Designing a nanobody against the bacterial acetolactate synthase small subunit

Target, the acetolactate synthase small subunit: MNETNKSVYDTPTNVSETRRHILTILVDNEPGVLARVIGMFSGRGYNIDSLNVAEVSNQHLSRITIVTQGTNEVLERIQTQLMNIVPVHSVTNLQTEGSAVEAEVALVYMDIDERNRKNAYQICDFYRARRIENEHNSIIFEIAGTSQRIDSFIKDISNITQIEIVRSGPVAISSMKKDKEE

Starting nanobody: DVQLVESGGGLVQPGGSLRLSCAASGFTFSSYGMGWFRQAPGKEREFIGAIGRSGSFIYYAISERGRFTISRDNSKNTLYLQMNSLRPEDTAVYYCAAPLLPGTLPKSERGYAYWGQGTLVTVSS

This is the structural model for those sequences.
Amino acid sequence: MNETNKSVYDTPTNVSETRRHILTILVDNEPGVLARVIGMFSGRGYNIDSLNVAEVSNQHLSRITIVTQGTNEVLERIQTQLMNIVPVHSVTNLQTEGSAVEAEVALVYMDIDERNRKNAYQICDFYRARRIENEHNSIIFEIAGTSQRIDSFIKDISNITQIEIVRSGPVAISSMKKDKEE
Amino acid sequence: DVQLVESGGGLVQPGGSLRLSCAASGFTFSSYGMGWFRQAPGKEREFIGAIGRSGSFIYYAISERGRFTISRDNSKNTLYLQMNSLRPEDTAVYYCAAPLLPGTLPKSERGYAYWGQGTLVTVSS
Repeated sequence: MNETNKSVYDTPTNVSETRRHILTILVDNEPGVLARVIGMFSGRGYNIDSLNVAEVSNQHLSRITIVTQGTNEVLERIQTQLMNIVPVHSVTNLQTEGSAVEAEVALVYMDIDERNRKNAYQICDFYRARRIENEHNSIIFEIAGTSQRIDSFIKDISNITQIEIVRSGPVAISSMKKDKEE
Repeated sequence: DVQLVESGGGLVQPGGSLRLSCAASGFTFSSYGMGWFRQAPGKEREFIGAIGRSGSFIYYAISERGRFTISRDNSKNTLYLQMNSLRPEDTAVYYCAAPLLPGTLPKSERGYAYWGQGTLVTVSS
């Protein structure tokens, strides 16, 4: 559509496309730091798809991994705002600043019986998930891998019976190895 | 081997301007964020700012009141620091630095693995 002032064709339609981003944030282990990071998101209406926090090898530091959605411009703003937080040492947007390796863990609970045991174990073995003993008519599967691999496992297992799922969300680290073209 | 070589330092009068360069080699410069630091005599090394791999994201330490501008030219493997309205307090050895991992953008000395030898800037009336 062409308008006299500005049209869709005068401004590229994909200039500010919303995409999945992974932020890694290195912070001091001190009271309130996580709350300040989360507060920056919630106070500005940014959603958090997943978040995890763990100490790094230096016990005085933690890494926060946040998956969020936004345009590149929004993520630049978020990165700057996080960098302004005093106990924050590093903020990296893995979507725009390099290659990344992602990993996630999920635990899947299901009832198991004579009718479904063979199929459930075949799916477990196919995905190389780990069986965790529970009670006499239930089992827990543990799976680690990419979020996509976990999604596929969950889909296949859920076709057997009702399940309960607990998943961590991904952790991610910068990689020197070049990914295929983005 | 990773090498970072600063140049462009020298003697300048207060109020003057100076442009520092950092020539990078031995790694894929365009994949790495870069930082600028300075160290005045008898003081700890101070963070000036950092620039993302593409040059589109730049972070400046709060103490830098807009007098300094960081830029990069990935086709020349070169990082720049433009310094304006220089003061005697800016007298220091200026260093460029690169982190160990591609894509990371630290704001503190601890996050940087590779350092240049420094270039001296003296601001004197």

All structures and binding outcomes here are computed predictions, not measurements.

Problem. Does F57Y+G103N+S108K improve predicted recognition of the target over the starting design?

Solution. Yes, greatly, and this mutant becomes the running best. Binder F57 lies against target E76, Q79 and T80; in a shifted pose, Y57 hydrogen-bonds to target E73 and R77. Binder G103 hardly meets the target, whereas N103 hydrogen-bonds to target Q79 and N93. Binder K108 rests on target H89, which S108 only grazes. Elsewhere, binder S54 and T104 gain hydrogen bonds and Y59 loses its own. The new polar contacts plausibly help, but this mutant alone cannot divide the credit.

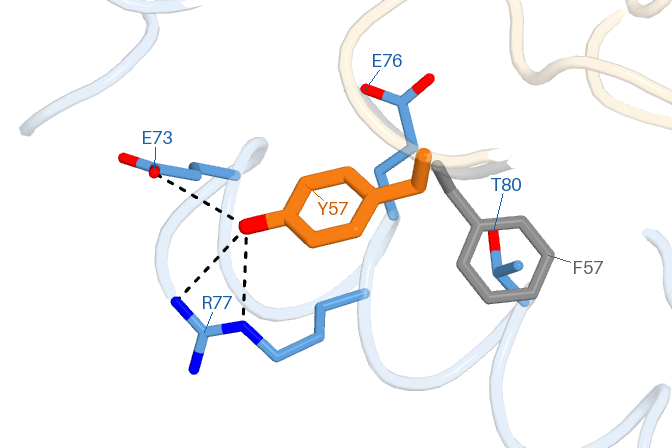
F57Y near target E73, E76, R77 and T80, with the old binder laid onto the new pose, the old side chain gray, the new orange and the target residues blue. Here and below, any dashes link polar atoms that lie close in one sampled model; only those that persist from model to model count as bonds in the text.

Problem. Is predicted binding gained or reduced with Y59T?

Solution. Reduced. Binder Y59 covers target M83 and N84, while T59 reaches only M83. Threonine is probably too short to span this end of the target helix.

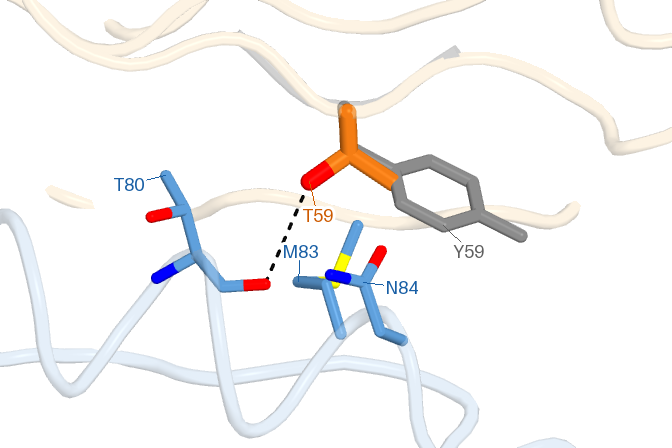
Y59T beside target T80, M83 and N84.

Problem. Hypothetically, would L101F make the nanobody worse or better at binding?

Solution. Far worse, by prediction. Binder L101 and F101 both sit against target S174, but the pose moves and binder L105 loses contact with target Q79. The larger, rigid ring may fit only by displacing the CDR3 loop.

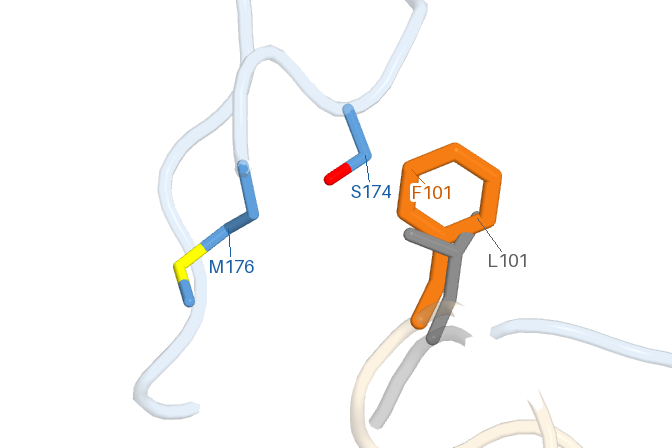
L101F beside target S174 and M176.

Problem. For S56N+N103W+T104V, indicate the direction of any change in modelled binding.

Solution. Sharply downward. Binder N103 hydrogen-bonds to target Q79 and N93; W103 instead leans on target S174 and M176 in an altered pose. Binder V104 lacks the hydroxyl with which T104 bonds to target T92, and binder N56 only brushes target E76, where S56 has no lasting contact. New packing seems a poor trade for the lost hydrogen bonds, though no substitution is isolated.

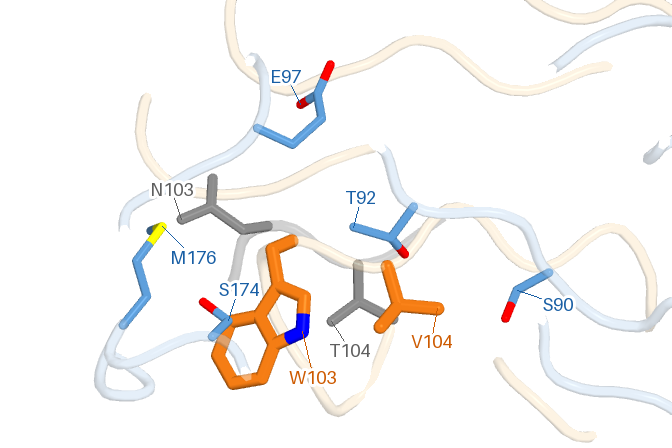
N103W+T104V near target S90, T92, E97, S174 and M176, with the old binder laid onto the new pose.

Problem. Does K107P show enhanced predicted affinity over the running best?

Solution. No, it is greatly diminished, and no reliable pose emerges. Binder K107 hydrogen-bonds to the backbone of target M83, I85 and V88, and pairs its own backbone with that of target H89. Lysine's ammonium group suits the carbonyls exposed where a helix ends. Proline has neither that group nor a backbone NH, which likely explains the loss.

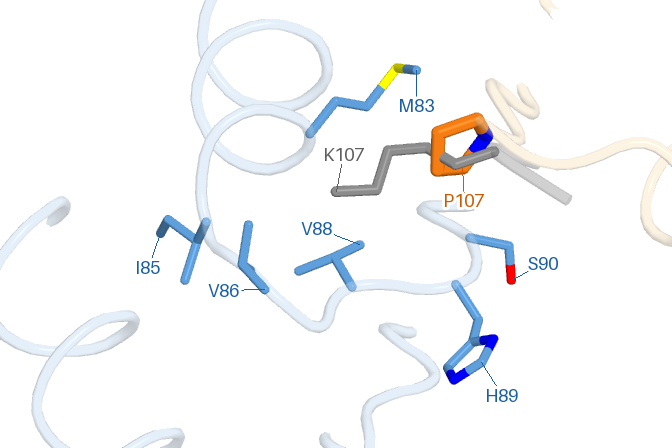
K107P beside target M83, I85, V88 and H89.

Problem. Is Y57F expected to keep, gain or lose binding?

Solution. It is likely to lose a great deal. Binder F57 still lies against target E76, R77 and T80, but the hydrogen bonds to target E73 and R77 vanish and the pose moves. This reversal removes only a hydroxyl, so it points to that group as an important part of the running best.

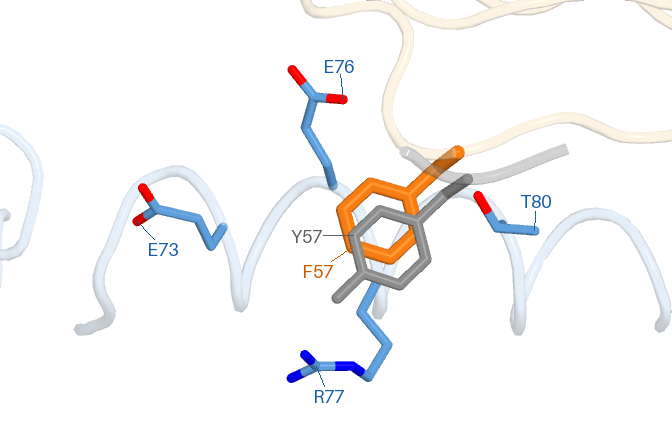
Y57F beside target E73, E76, R77 and T80.

Problem. Does Y32L confer improved recognition of the target?

Solution. No, predicted recognition worsens severely. Binder Y32 has no persistent target contact, yet the L32 mutant cannot be placed with confidence. The contacts do not explain this; the ring may support the nanobody's own loops.

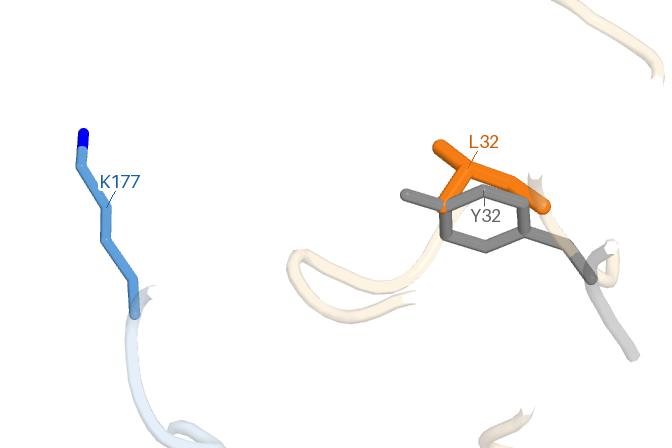
Y32L with target K177.

Problem. Is computed binding gained or reduced with I58L+P102G+N103L?

Solution. Heavily reduced, with no dependable pose. Binder I58 and P102 only graze target T80 and T92, respectively, while binder N103 hydrogen-bonds to target Q79 and N93. Leucine at 103 removes a polar side chain and glycine may loosen the loop, but their effects cannot be separated from each other or from I58L.

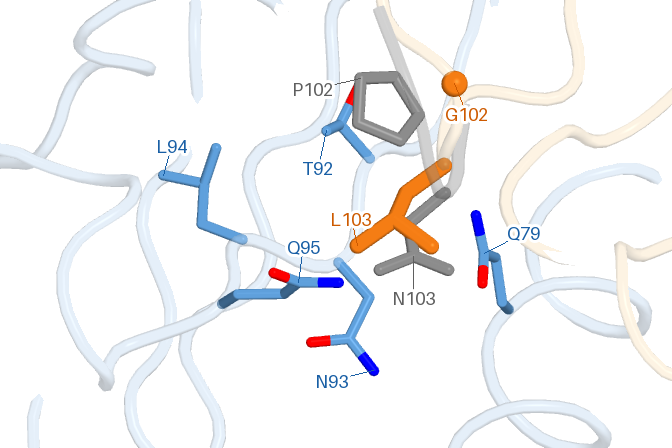
P102G+N103L near target Q79, T92 and N93, with the mutant laid onto the earlier design's pose.

Problem. Would Y57P be predicted to make binding worse or better?

Solution. Much worse. Binder P57 merely skims the target helix that Y57 grips. Binder S56 replaces S54 in bonding to target E76, while binder L101 leaves target S174 and binder N103 loses its bond to target Q79. Proline lacks the aromatic surface and hydroxyl, and may also distort CDR2.

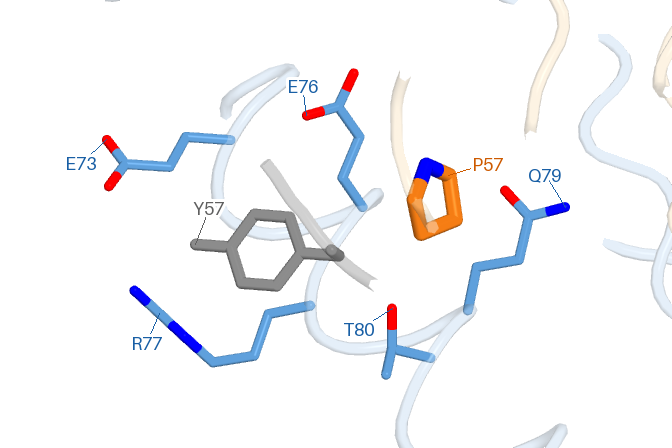
Y57P beside target E73, E76, R77, Q79 and T80.

Problem. For Y57L+Y59R+N103L, which way does predicted binding move, if at all?

Solution. Steeply downward, leaving no trustworthy pose. The binder gives up Y57 against target E73 and R77, Y59 against target M83 and N84, and the N103 side chain against target N93. The loss agrees with the single substitutions at 57 and 59, though each share is unknown.

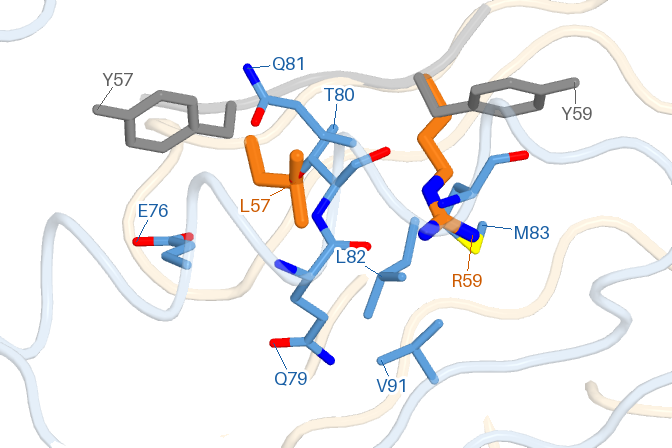
Y57L+Y59R near target E76, Q79, T80 and M83, with the mutant laid onto the earlier design's pose.

Problem. Does L105Q show enhanced computed affinity over the running best?

Solution. No, diminished. Like L105, binder Q105 touches target M83 and pairs its backbone with target V91, but it loses the packing against target Q79. A new contact between binder L100 and target K178 does not make up the difference. Leucine's branched, nonpolar side chain probably fits this helix face better than an amide.

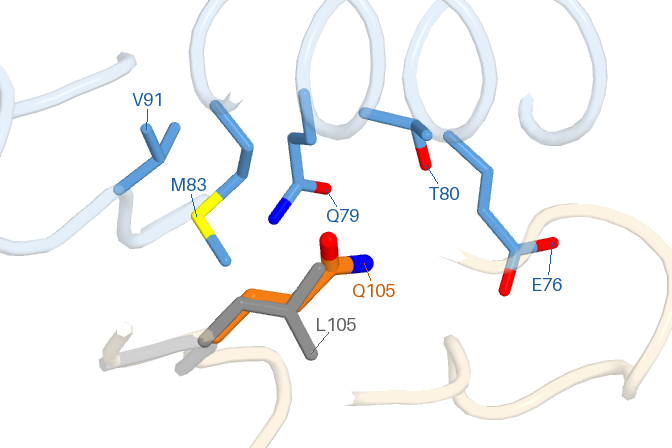
L105Q beside target Q79, M83 and V91.

Problem. Should we expect L101Y to keep, gain or lose binding?

Solution. A large loss is likely. Binder L101 rests on target S174, whereas the Y101 mutant finds no convincing pose. Together with L101F, this suggests that the position takes an aromatic ring poorly, with or without a hydroxyl.

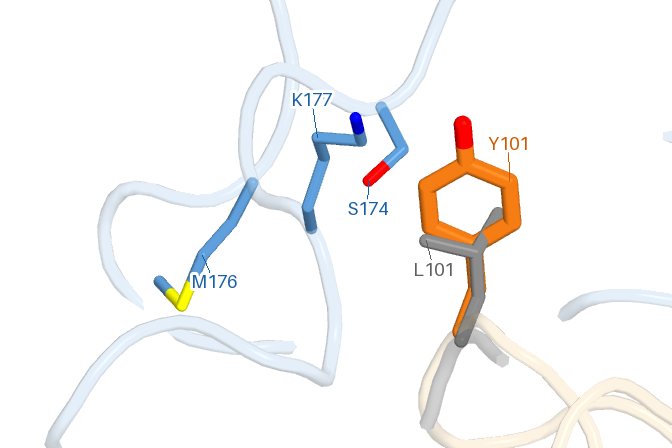
L101Y beside target S174, M176 and K177.

Problem. Does Y57D+N103G+K107P improve modelled recognition?

Solution. No, it worsens drastically, and the pose becomes uncertain. The binder loses the side chains that engage target E73 and R77, target N93, and the target backbone around I85. Aspartate may also be repelled by target E73 and E76, but K107P alone already produces a large loss.

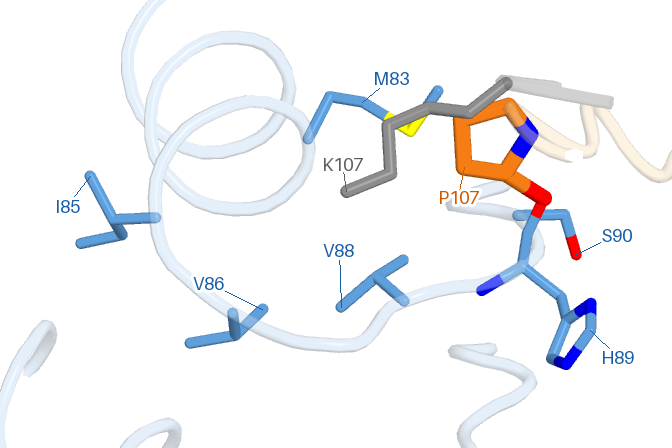
K107P with target M83, I85, V86, V88, H89 and S90.

Problem. Is predicted binding gained or reduced with S31D?

Solution. Gained, and S31D joins the running best. Neither S31 nor D31 in the binder's CDR1 holds a lasting target contact. The pose shifts, however, bringing binder L100 against target K178 and binder P102 against target M176. The benefit appears indirect, perhaps through charge or loop shape.

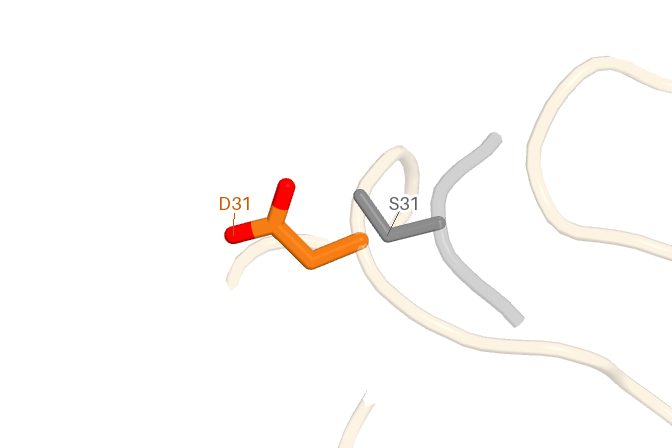
S31D, with no target residue near enough to draw.

Problem. Hypothetically, would S54D+L105F+G111S make binding worse or better?

Solution. Far worse in the prediction, with no credible pose. Binder S54 hydrogen-bonds to target E76, so aspartate would bring like charges together. Phenylalanine may crowd the place where binder L105 meets target Q79 and M83. Binder G111 has no stable contact to lose. Any of the substitutions could contribute.

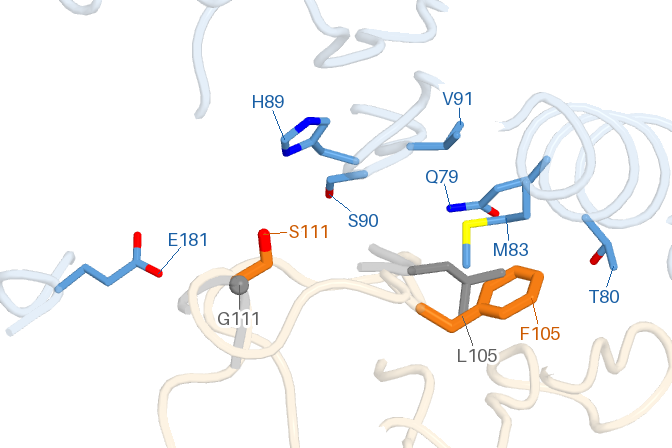
L105F+G111S near target Q79, M83, H89 and V91, with the mutant laid onto the earlier design's pose.

Problem. For P106A, indicate the direction of any change in computed binding.

Solution. Upward, and P106A is carried forward. Binder P106 only brushes target M83, H89 and S90, while A106 settles against S90. Removing the proline ring may let the backbone sit more comfortably between the binder anchors L105 and K107.

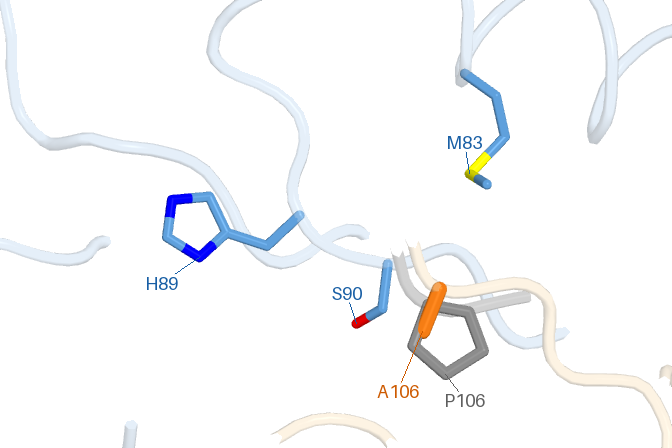
P106A beside target M83, H89 and S90.

Problem. Does G111R show enhanced predicted affinity over the running best?

Solution. No, it is comparable, so the running best keeps glycine. Binder G111 has no regular target contact, whereas R111 lies against target L26, H89 and S90, and binder L105 gains contact with target T80. The cost of ordering and desolvating arginine may cancel the added packing.

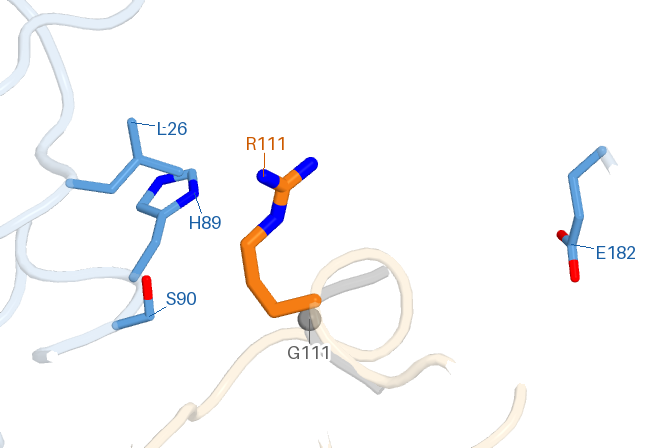
G111R beside target L26, H89, S90 and E182.

The best design overall carries S31D+F57Y+G103N+P106A+S108K. It has a confidently modelled interface and is predicted to bind far better than the start.

Final nanobody: DVQLVESGGGLVQPGGSLRLSCAASGFTFSDYGMGWFRQAPGKEREFIGAIGRSGSYIYYAISERGRFTISRDNSKNTLYLQMNSLRPEDTAVYYCAAPLLPNTLAKKERGYAYWGQGTLVTVSS

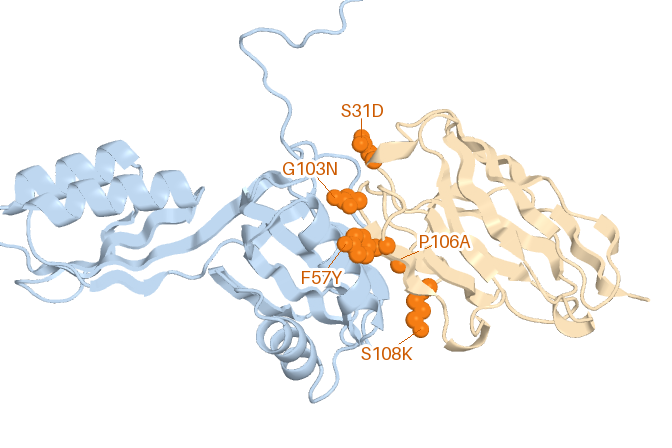
The whole final complex, with the target pale blue, the binder pale orange and the side chains that differ from the start as orange spheres.

Along the target helix from E73 to N84, the predictions favor hydroxyl-bearing side chains in the binder's CDR2. Binder Y57 needs its hydroxyl for target E73 and R77, binder Y59 spans target M83 and N84, and binder S54 bonds to target E76.

In CDR3, they favor leucine at binder 101 against target S174, leucine at binder 105 against target Q79 and M83, alanine over proline at binder 106, and lysine at binder 107 for the backbone at the end of the target helix. Binder N103, L105 and K107 pair their backbones with target strand residues N93, V91 and H89, respectively. In the final design, binder N103 also bonds to target T96, binder T104 bonds to target T92 and binder K108 rests on target H89, though these positions, like 54, are changed only in combination. Outside the direct contacts, aspartate is favored over serine at binder 31, and tyrosine over leucine at binder 32.

The predictions argue against aromatic rings at binder 101, proline at 57 or 107, threonine at 59 and glutamine at 105, and less directly against nonpolar replacements at 103 and 104. They favor preserving the hydrogen bonds to the target's helix and strand over simply adding contact.